The target is glutathione S-transferase D4 from Thoracicalcarea.

Target sequence: MQYLVAVYGRPAFDHLYPAADHQRRATIDRLLQFDLGTLNRAILDYFDPVIHRGSAPDEAKANVLKQSLDYLDRFLEESGGEFVVGHRLSLADLALLATVSRLEAFNYRTESYQRLHTWKTRLQQTLPYYQECNAEGMAMFKEMLEQKKH

Starting minibinder sequence: MSRKFSLKNPIDLAAYIIFHIAVAARVYEMFTSGSDEISEEDEEFLKKYFEVSYRSFLNVIERNSQ

Predicted complex (target, then binder):
């Protein structure tokens, strides 16, 4: 995922992933590394037994996921604006939103992470087709998970 | 007031395409990230999931491109 975004974002989508604004670019890069290496990894590890065996998640993995979501909540608090990097939408928002969007399929509630919840809700309203593009797939995913539980 | 994306705006269209690709990649990774081979049942689910997701995405793009 990070490779495709880096390749396609730079030539055509410089506004979302600026080459010349080095401080903004570095902040976006750190968040993309957090997304891939910390948050996405924590989600994958937490839900691996659910996907493959229909079994309950491991407690240690649950704690890592909670900590990773807490980090995201803190990054949003420190942002200085309504997006994860200040006042303008960036590649980091899109990647992080895609990463956390899967939690809804597992009925994993994030409302207690106040900044994360506000940010996610605002982006979902900003993307007016978000529900249309994801609703049928999400329903299929939820049904698949329920069948694996036996 | 927060503004909504317009798919006639090139930056907003780019953001929407990137988001859709990212979601697809994340779903794929949930089945392929482990050391185990993907089962035939899970492979069939992924095929159907991607067909539905792609159709929904194209419908949105077609409705808003012209």
């Amino acid at each position: 995922m990070q490779y495709l975004v880096a390749v396609y974002g730079r030539p055509a989508f410089d506004h979302l992933y600026p080459a010349a604004d080095h401080q903004r670019r570095a902040t976006i890069d750190r968040l993309l590394q957090f997304d891939l290496g910390t948050l996405n990894r924590a989600i994958l590890d937490y839900f691996d037994p659910v996907i493959h065996r229909g079994s309950a998640p491991d407690e240690a993995k649950a704690n890592v996921l909670k900590q990773s979501l807490d980090y995201l909540d803190r990054f949003l608090e420190e942002s200085g604006g309504e997006f994860v990097v200040g006042h303008r939408l960036s590649l980091a928002d899109l990647a992080l939103l895609a990463t956390v969007s899967r939690l809804e399929a597992f009925n994993y509630r994030t409302e207690s992470y106040q900044r994360l919840h506000t940010w996610k809700t605002r982006l979902q309203q900003t993307l007016p087709y978000y529900q249309e593009c994801n609703a049928e797939g999400m329903a299929m995913f939820k049904e698949m998970l329920e069948q694996k539980k036996h | 007031m927060s503004r909504k994306f317009s798919l006639k705006n090139p930056i907003d269209l780019a953001a929407y395409i990137i988001f859709h690709i990212a979601v697809a990649a994340r779903v794929y990774e949930m089945f392929t990230s482990g050391s185990d081979e993907i089962s035939e049942e899970d492979e069939e689910f992924l095929k159907k999931y991607f067909e539905v997701s792609y159709r929904s995405f194209l419908n949105v793009i077609e409705r808003n491109s012209q």

All structures and changes in binding described here are computed predictions, not measurements.

## Mutant 1: position 49

The starting design is the first reference, the design to beat. This mutant puts glutamate in place of Tyr49, which sits in the binder's second helix and lies against the target's Gly137.

In the Glu49 variant, the predicted interaction with the target is greatly weakened, and no reliable bound pose emerges. Glycine probably leaves a flat patch that an aromatic ring covers well and a charged carboxylate does not. Tyr49 stays.

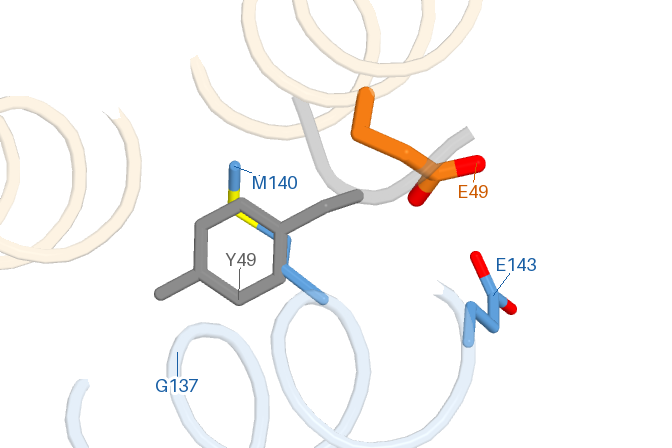
Glutamate (orange) in place of the binder's Tyr49 (gray), with target residues Gly137, Met140 and Glu143 in blue. In every panel, a dashed line is a polar contact in that particular model; the description keeps to bonds found in a majority of the models.

## Mutant 2: position 5

Next is tryptophan in place of Phe5. From the binder's opening loop, Phe5 touches the target's Leu89, Thr126 and Leu127, with a backbone-to-backbone hydrogen bond to Thr126.

Trp5 on the binder leaves predicted binding about flat against the reference. The same contacts persist, and binder His20 picks up target Cys133. The larger ring seems to fit without adding much, and it is not kept.

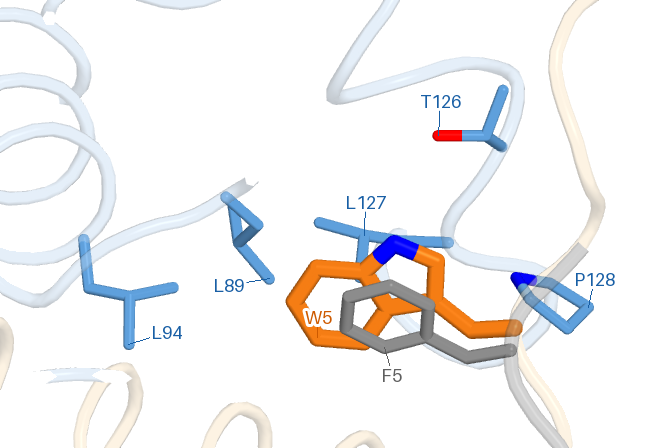
Tryptophan in place of Phe5, with the target's Leu89, Thr126 and Leu127.

## Mutant 3: position 30

Isoleucine goes in place of Met30, a first-helix residue nestled among the target's Leu44, Phe47, Arg102, Phe106 and Phe141.

With Ile30 in place, predicted binding falls sharply, and the binder's placement becomes uncertain. Long, flexible methionine can likely reach into this largely hydrophobic pocket in a way that shorter, branched isoleucine cannot. Met30 stays.

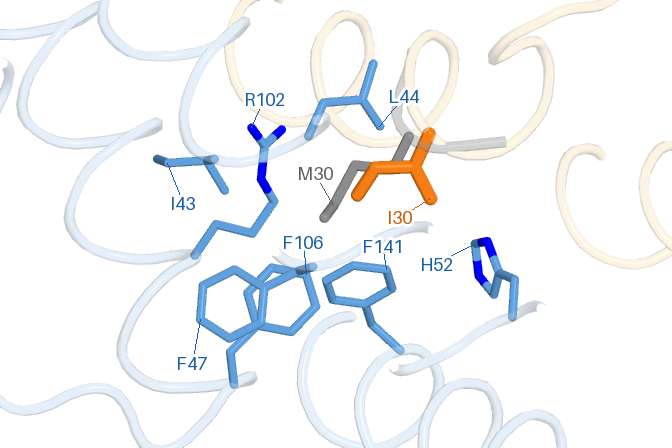
Isoleucine in place of Met30, with the target's Leu44, Phe47, Arg102, Phe106 and Phe141.

## Mutant 4: position 23

This mutant has isoleucine in place of Val23, which rests on the target's Ala98 from the binder's first helix.

In the Ile23 variant, the predicted interaction is preserved. Isoleucine only grazes the target's Ala98, Ser101, Asn134 and Met138, so its extra carbon apparently finds no snug fit. The reference is unchanged.

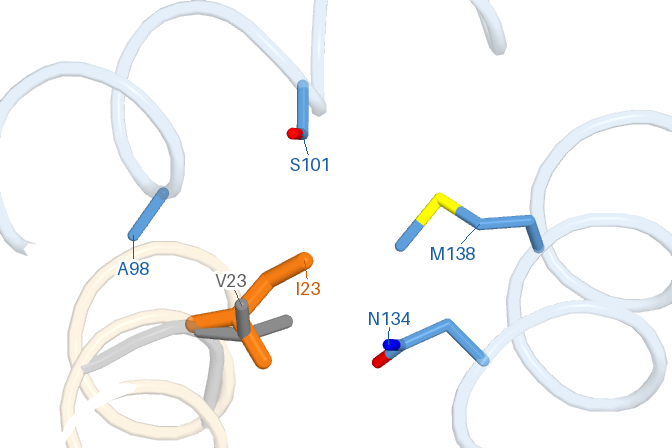
Isoleucine in place of Val23, with the target's Ala98, Ser101, Asn134 and Met138.

## Mutant 5: positions 3 and 15

Two replacements come together: threonine in place of Arg3 and phenylalanine in place of Ala15. Arg3, in the opening loop, brushes target Thr126, while Ala15, in the first helix, sits against target Leu16 and Leu94.

Thr3 and Phe15 on the binder bring predicted binding down from the reference. Thr3 makes no lasting contact. Phe15 adds the target's Ala12, His15 and Leu89, but binder Ile11 loses target Leu16 and binder Ile18 loses target Phe13. The ring may crowd out its neighbors, though either replacement could be responsible. Both are dropped.

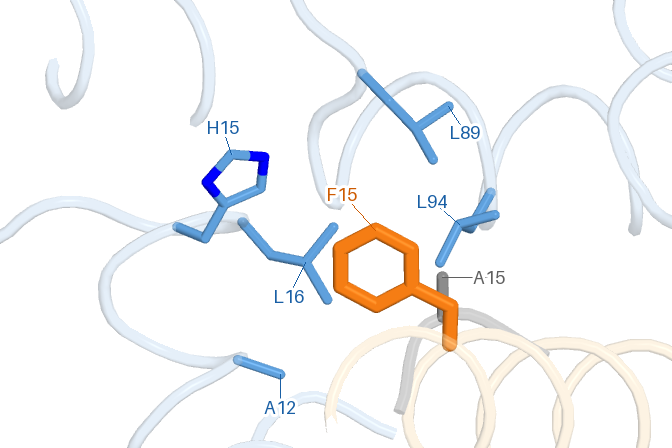
Phenylalanine in place of Ala15, with the target's Ala12, His15, Leu16, Leu89 and Leu94.

## Mutant 6: position 29

Arginine goes in place of Glu29, a first-helix residue that hydrogen-bonds to the target's Asn40 and leans on its Leu44.

With Arg29 in place, predicted binding falls steeply, leaving no dependable pose to inspect. The replacement removes a hydrogen-bond acceptor and brings positive charge near the target's Arg102, and both effects could hurt. Glu29 stays.

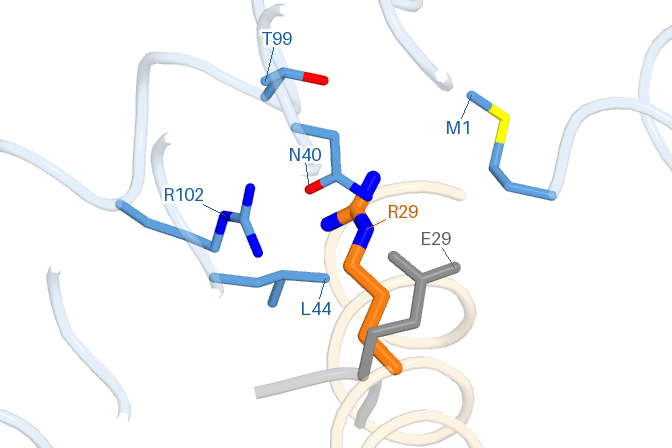
Arginine in place of Glu29, laid onto the reference pose, with the target's Asn40, Leu44 and Arg102.

## Mutant 7: position 4

In the opening loop, glutamine goes in place of Lys4, which skims the target's Gln125, Thr126 and Pro128.

In the Gln4 variant, the modelled interaction is about as strong as before. Gln4 hydrogen-bonds to the backbone of target Gln125 and rests on Pro128, and binder His20 meets target Cys133. The new bond may simply replace one to water. The reference keeps lysine.

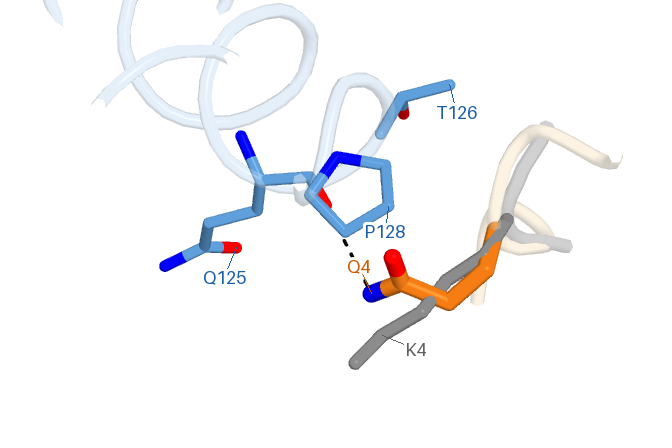
Glutamine in place of Lys4, with the target's Gln125, Thr126 and Pro128.

## Mutant 8: position 22

Here leucine goes in place of Ala22, a first-helix residue that hardly reaches the target's Met1 and Ala98.

Leu22 on the binder moves predicted binding up from the reference. It settles against the target's Leu94 and Ala95, probably filling hydrophobic space that alanine leaves empty. Although binder Val60 loses touch with target Glu132, this mutant becomes the reference.

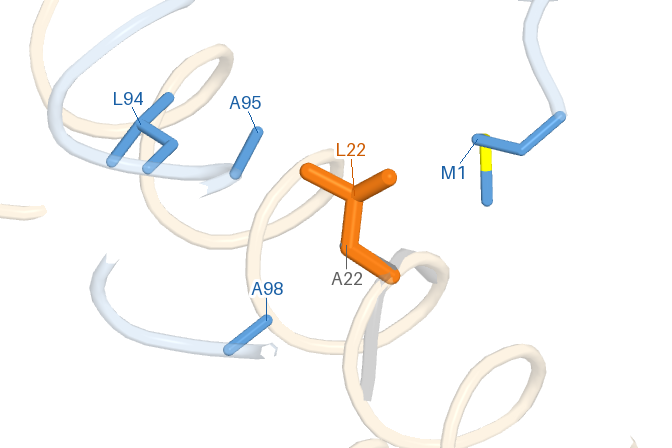
Leucine in place of Ala22, with the target's Met1, Leu94, Ala95 and Ala98.

## Mutant 9: positions 23 and 48

This mutant combines threonine in place of Val23 with arginine in place of Lys48. Val23 touches target Ala98, and Lys48, in the second helix, lies along target Met140.

With Thr23 and Arg48 in place, predicted binding rises. Yet Thr23 only brushes the target's Ala98 and Arg102, Arg48 scarcely meets its Met140, and binder Met30 loses target Phe47. The contacts do not explain the gain, and neither replacement can be credited alone. Both enter the reference.

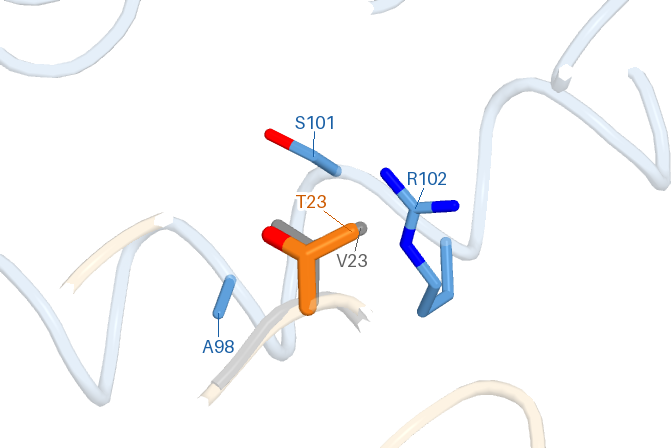
Threonine in place of Val23, with the target's Ala98, Ser101 and Arg102.

## Mutant 10: position 26

Glutamine goes in place of Arg26. This first-helix arginine forms a salt bridge with target Asp35, hydrogen-bonds to target Thr99, and lies across the target's Ala98, Thr99 and Arg102.

In the Gln26 variant, the predicted interaction is much weaker. Glutamine keeps that packing and still hydrogen-bonds to Thr99, but the salt bridge is gone. Some contacts shift elsewhere, though the lost charge pair is the likeliest cause. Arg26 stays.

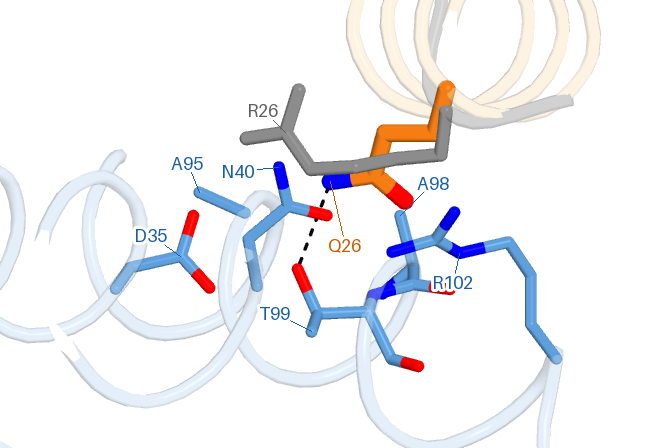
Glutamine in place of Arg26, with the target's Asp35, Ala98, Thr99 and Arg102.

## Mutant 11: position 13

Next comes phenylalanine in place of Leu13, a first-helix residue with no consistent target contact.

Phe13 on the binder leaves predicted binding roughly even with the reference. The ring finds no steady partner either, suggesting that this position contributes little directly. Binder Phe19 and Val60 slip away from target Leu127 and Cys133, respectively. Leucine is retained.

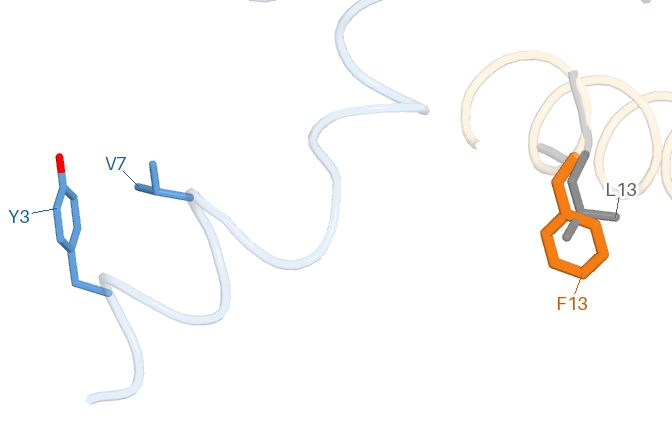
Phenylalanine in place of Leu13, with the target's Tyr3 and Val7.

## Mutant 12: position 5

Tyrosine goes in place of Phe5, which now touches the target's Leu89, Thr126, Leu127 and Pro128 from the opening loop.

With Tyr5 in place, predicted binding stays level. Packing against Thr126 lapses and a few other contacts shift, but the backbone hydrogen bond to Thr126 survives. Together with the tryptophan result, this suggests a site that accepts various aromatic rings. The reference keeps Phe5.

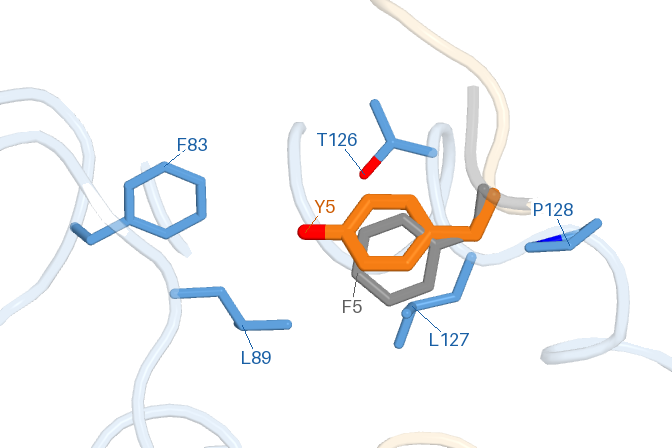
Tyrosine in place of Phe5, with the target's Leu89, Thr126, Leu127 and Pro128.

## Mutant 13: positions 16 and 60

This mutant has valine in place of Tyr16 and lysine in place of Val60. Tyr16, in the first helix, touches target Cys133, while Val60, in the second, touches target Tyr129, Glu132 and Cys133.

In this double variant, the predicted interaction is severely weakened. Val16 meets Tyr129 instead, and neither position holds Cys133. Lys60 forms a salt bridge with Glu132, but binder Arg63 loses its own, and binder Asn64 stops packing against Tyr129. The pair may sacrifice packing merely to trade salt bridges, though their effects cannot be separated. Neither is kept.

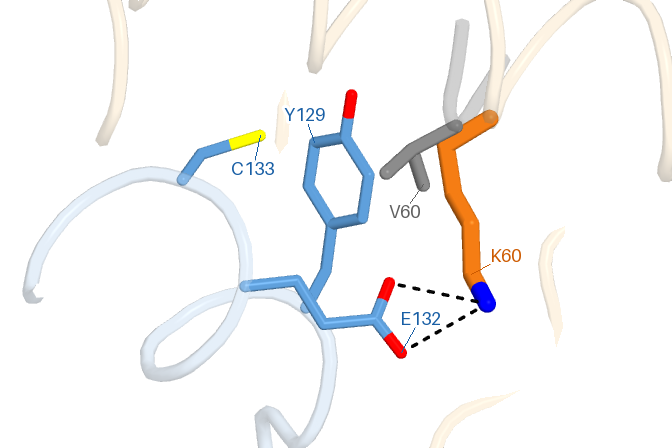
Lysine in place of Val60, with the target's Tyr129, Glu132 and Cys133.

## Mutant 14: position 35

In the loop between the binder's helices, glutamine goes in place of Ser35, which touches target His52.

Gln35 on the binder keeps predicted binding close to the reference. The His52 contact remains, and binder Ser33 gains a hydrogen bond to target Arg41, perhaps too exposed to water to matter. Serine stays.

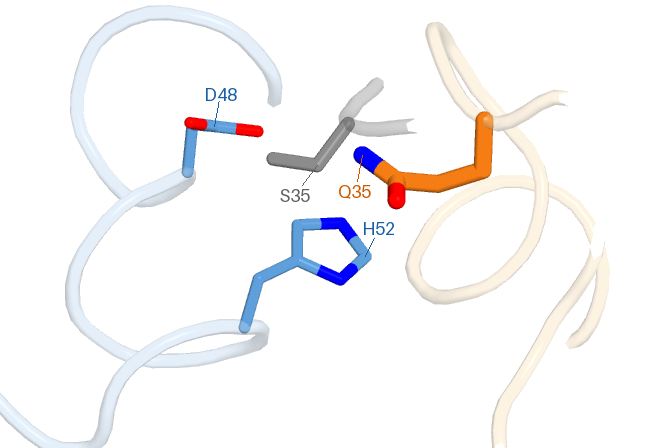
Glutamine in place of Ser35, with the earlier binder laid onto the new pose beside the target's Asp48 and His52.

## Mutant 15: position 3

Lysine goes in place of Arg3, the opening-loop residue that makes only glancing contact with target Thr126.

With Lys3 in place, predicted binding falls. Lysine keeps both the charge and the faint contact, so nothing local explains this. Farther off, binder Phe19 loses target Leu94, and binder Arg26 gains a backbone hydrogen bond to target Arg102 while their positive charges draw close. Arg3 stays, and the result cautions against blaming Phe15 alone for mutant 5.

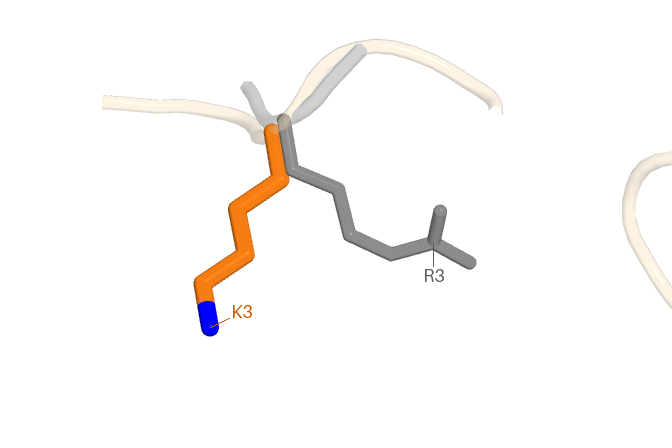
Lysine in place of Arg3, with no target residue near enough to draw.

## Mutant 16: position 63

Tyrosine goes in place of Arg63, which forms a salt bridge from the second helix to the target's Glu132.

In the Tyr63 variant, the predicted interaction is weakened. Tyrosine makes no stable target contact, and among the shifts elsewhere, binder Arg26 again nears target Arg102. Losing the salt bridge is the simplest explanation. Arg63 stays.

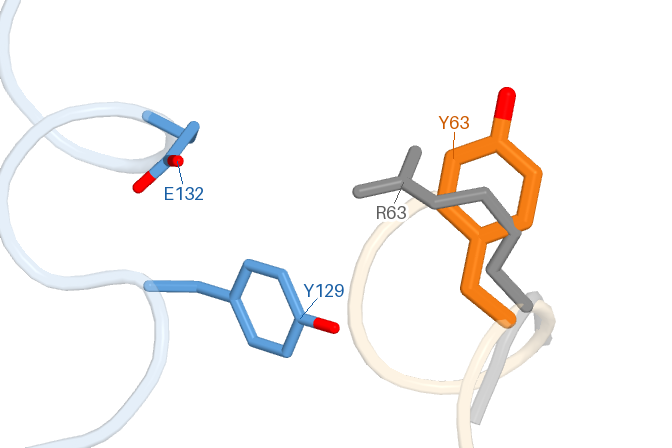
Tyrosine in place of Arg63, with the target's Tyr129 and Glu132.

## Mutant 17: position 16

Phenylalanine in place of Tyr16 removes the hydroxyl from the first-helix ring that touches target Cys133.

Phe16 on the binder lifts predicted binding above the reference. The ring keeps Cys133 and adds target Pro128, and a fully nonpolar side chain probably suits these neighbors better. This mutant becomes the reference.

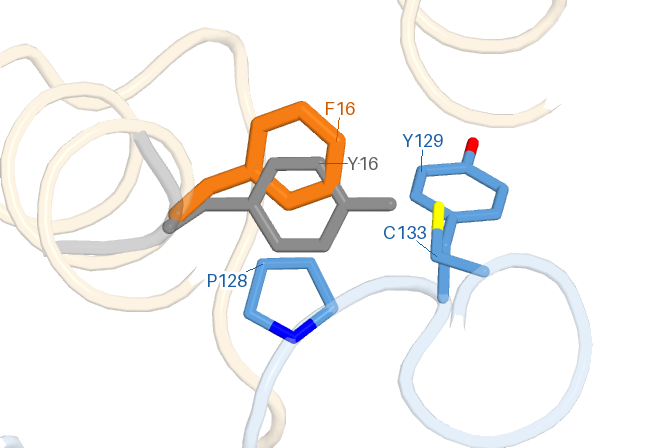
Phenylalanine in place of Tyr16, with the target's Pro128, Tyr129 and Cys133.

## Mutant 18: positions 2 and 56

This mutant pairs proline in place of Ser2 with arginine in place of Ser56. Ser2, in the opening loop, has no regular target partner, while Ser56, in the second helix, grazes target Glu132 and Cys133.

With Pro2 and Arg56 in place, predicted binding stays level. Pro2 meets target Arg122, and Arg56 forms a salt bridge with target Glu136. Binder Ser35 and Asp36 also reach target Asp48 and His52, respectively. These additions may only repay the cost of shedding water and ordering flexible groups. Neither replacement is kept.

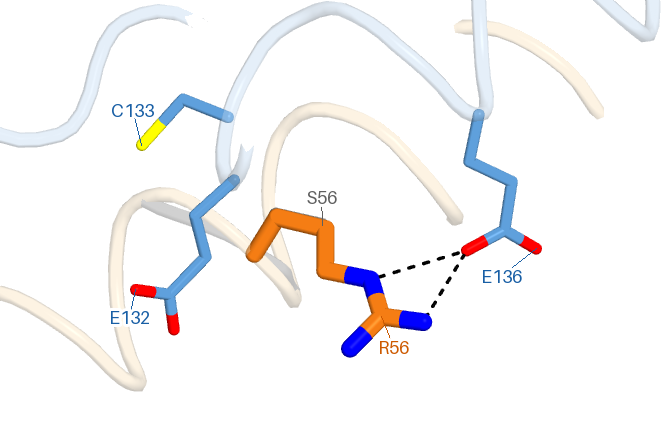
Arginine in place of Ser56, with the target's Glu132, Cys133 and Glu136.

## The resulting design

The best design is mutant 17, predicted to bind far better than the start. It carries phenylalanine in place of Tyr16, leucine in place of Ala22, threonine in place of Val23 and arginine in place of Lys48.

Final sequence: MSRKFSLKNPIDLAAFIIFHILTAARVYEMFTSGSDEISEEDEEFLKRYFEVSYRSFLNVIERNSQ

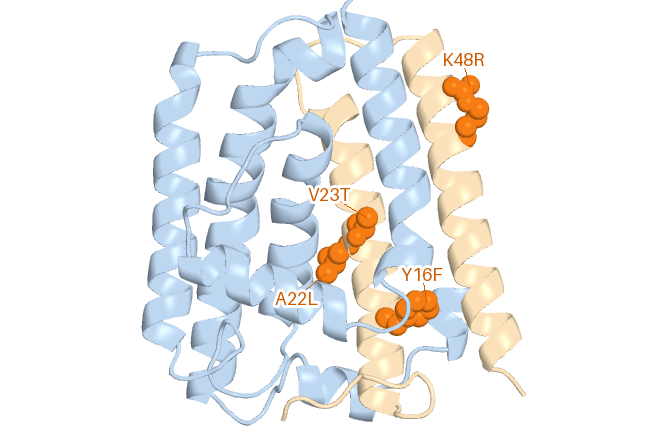
The whole final complex, with the target in pale blue, the binder in pale orange and side chains that differ from the start as orange spheres.

## What this target wants

The predictions favor well-fitted hydrophobic side chains along the binder's first helix: phenylalanine at 16 against target Pro128 and Cys133, leucine at 22 against target Leu94 and Ala95, and flexible methionine at 30 among target Leu44, Phe106 and Phe141. They also favor tyrosine at 49 over target Gly137, and accept phenylalanine, tyrosine or tryptophan at 5. Binder Phe19, Phe31 and Phe45 supply further modelled packing, though no mutant tests them.

Among polar contacts, the predictions favor arginine at 26 for target Asp35, glutamate at 29 for target Asn40, and arginine at 63 for target Glu132. They also prefer the binder's Arg3, and its Thr23 and Arg48 as a pair, for reasons the contacts leave unclear.

They argue against removing those salt bridges, reversing the charge at 29, shortening and branching the side chain at 30, or putting an acid at 49. The pairings of Thr3 with Phe15 and Val16 with Lys60 are also disfavored. Extra polar contacts at the edges bring little predicted benefit, so the favored route is to refine hydrophobic fit while keeping the existing charge pairs intact.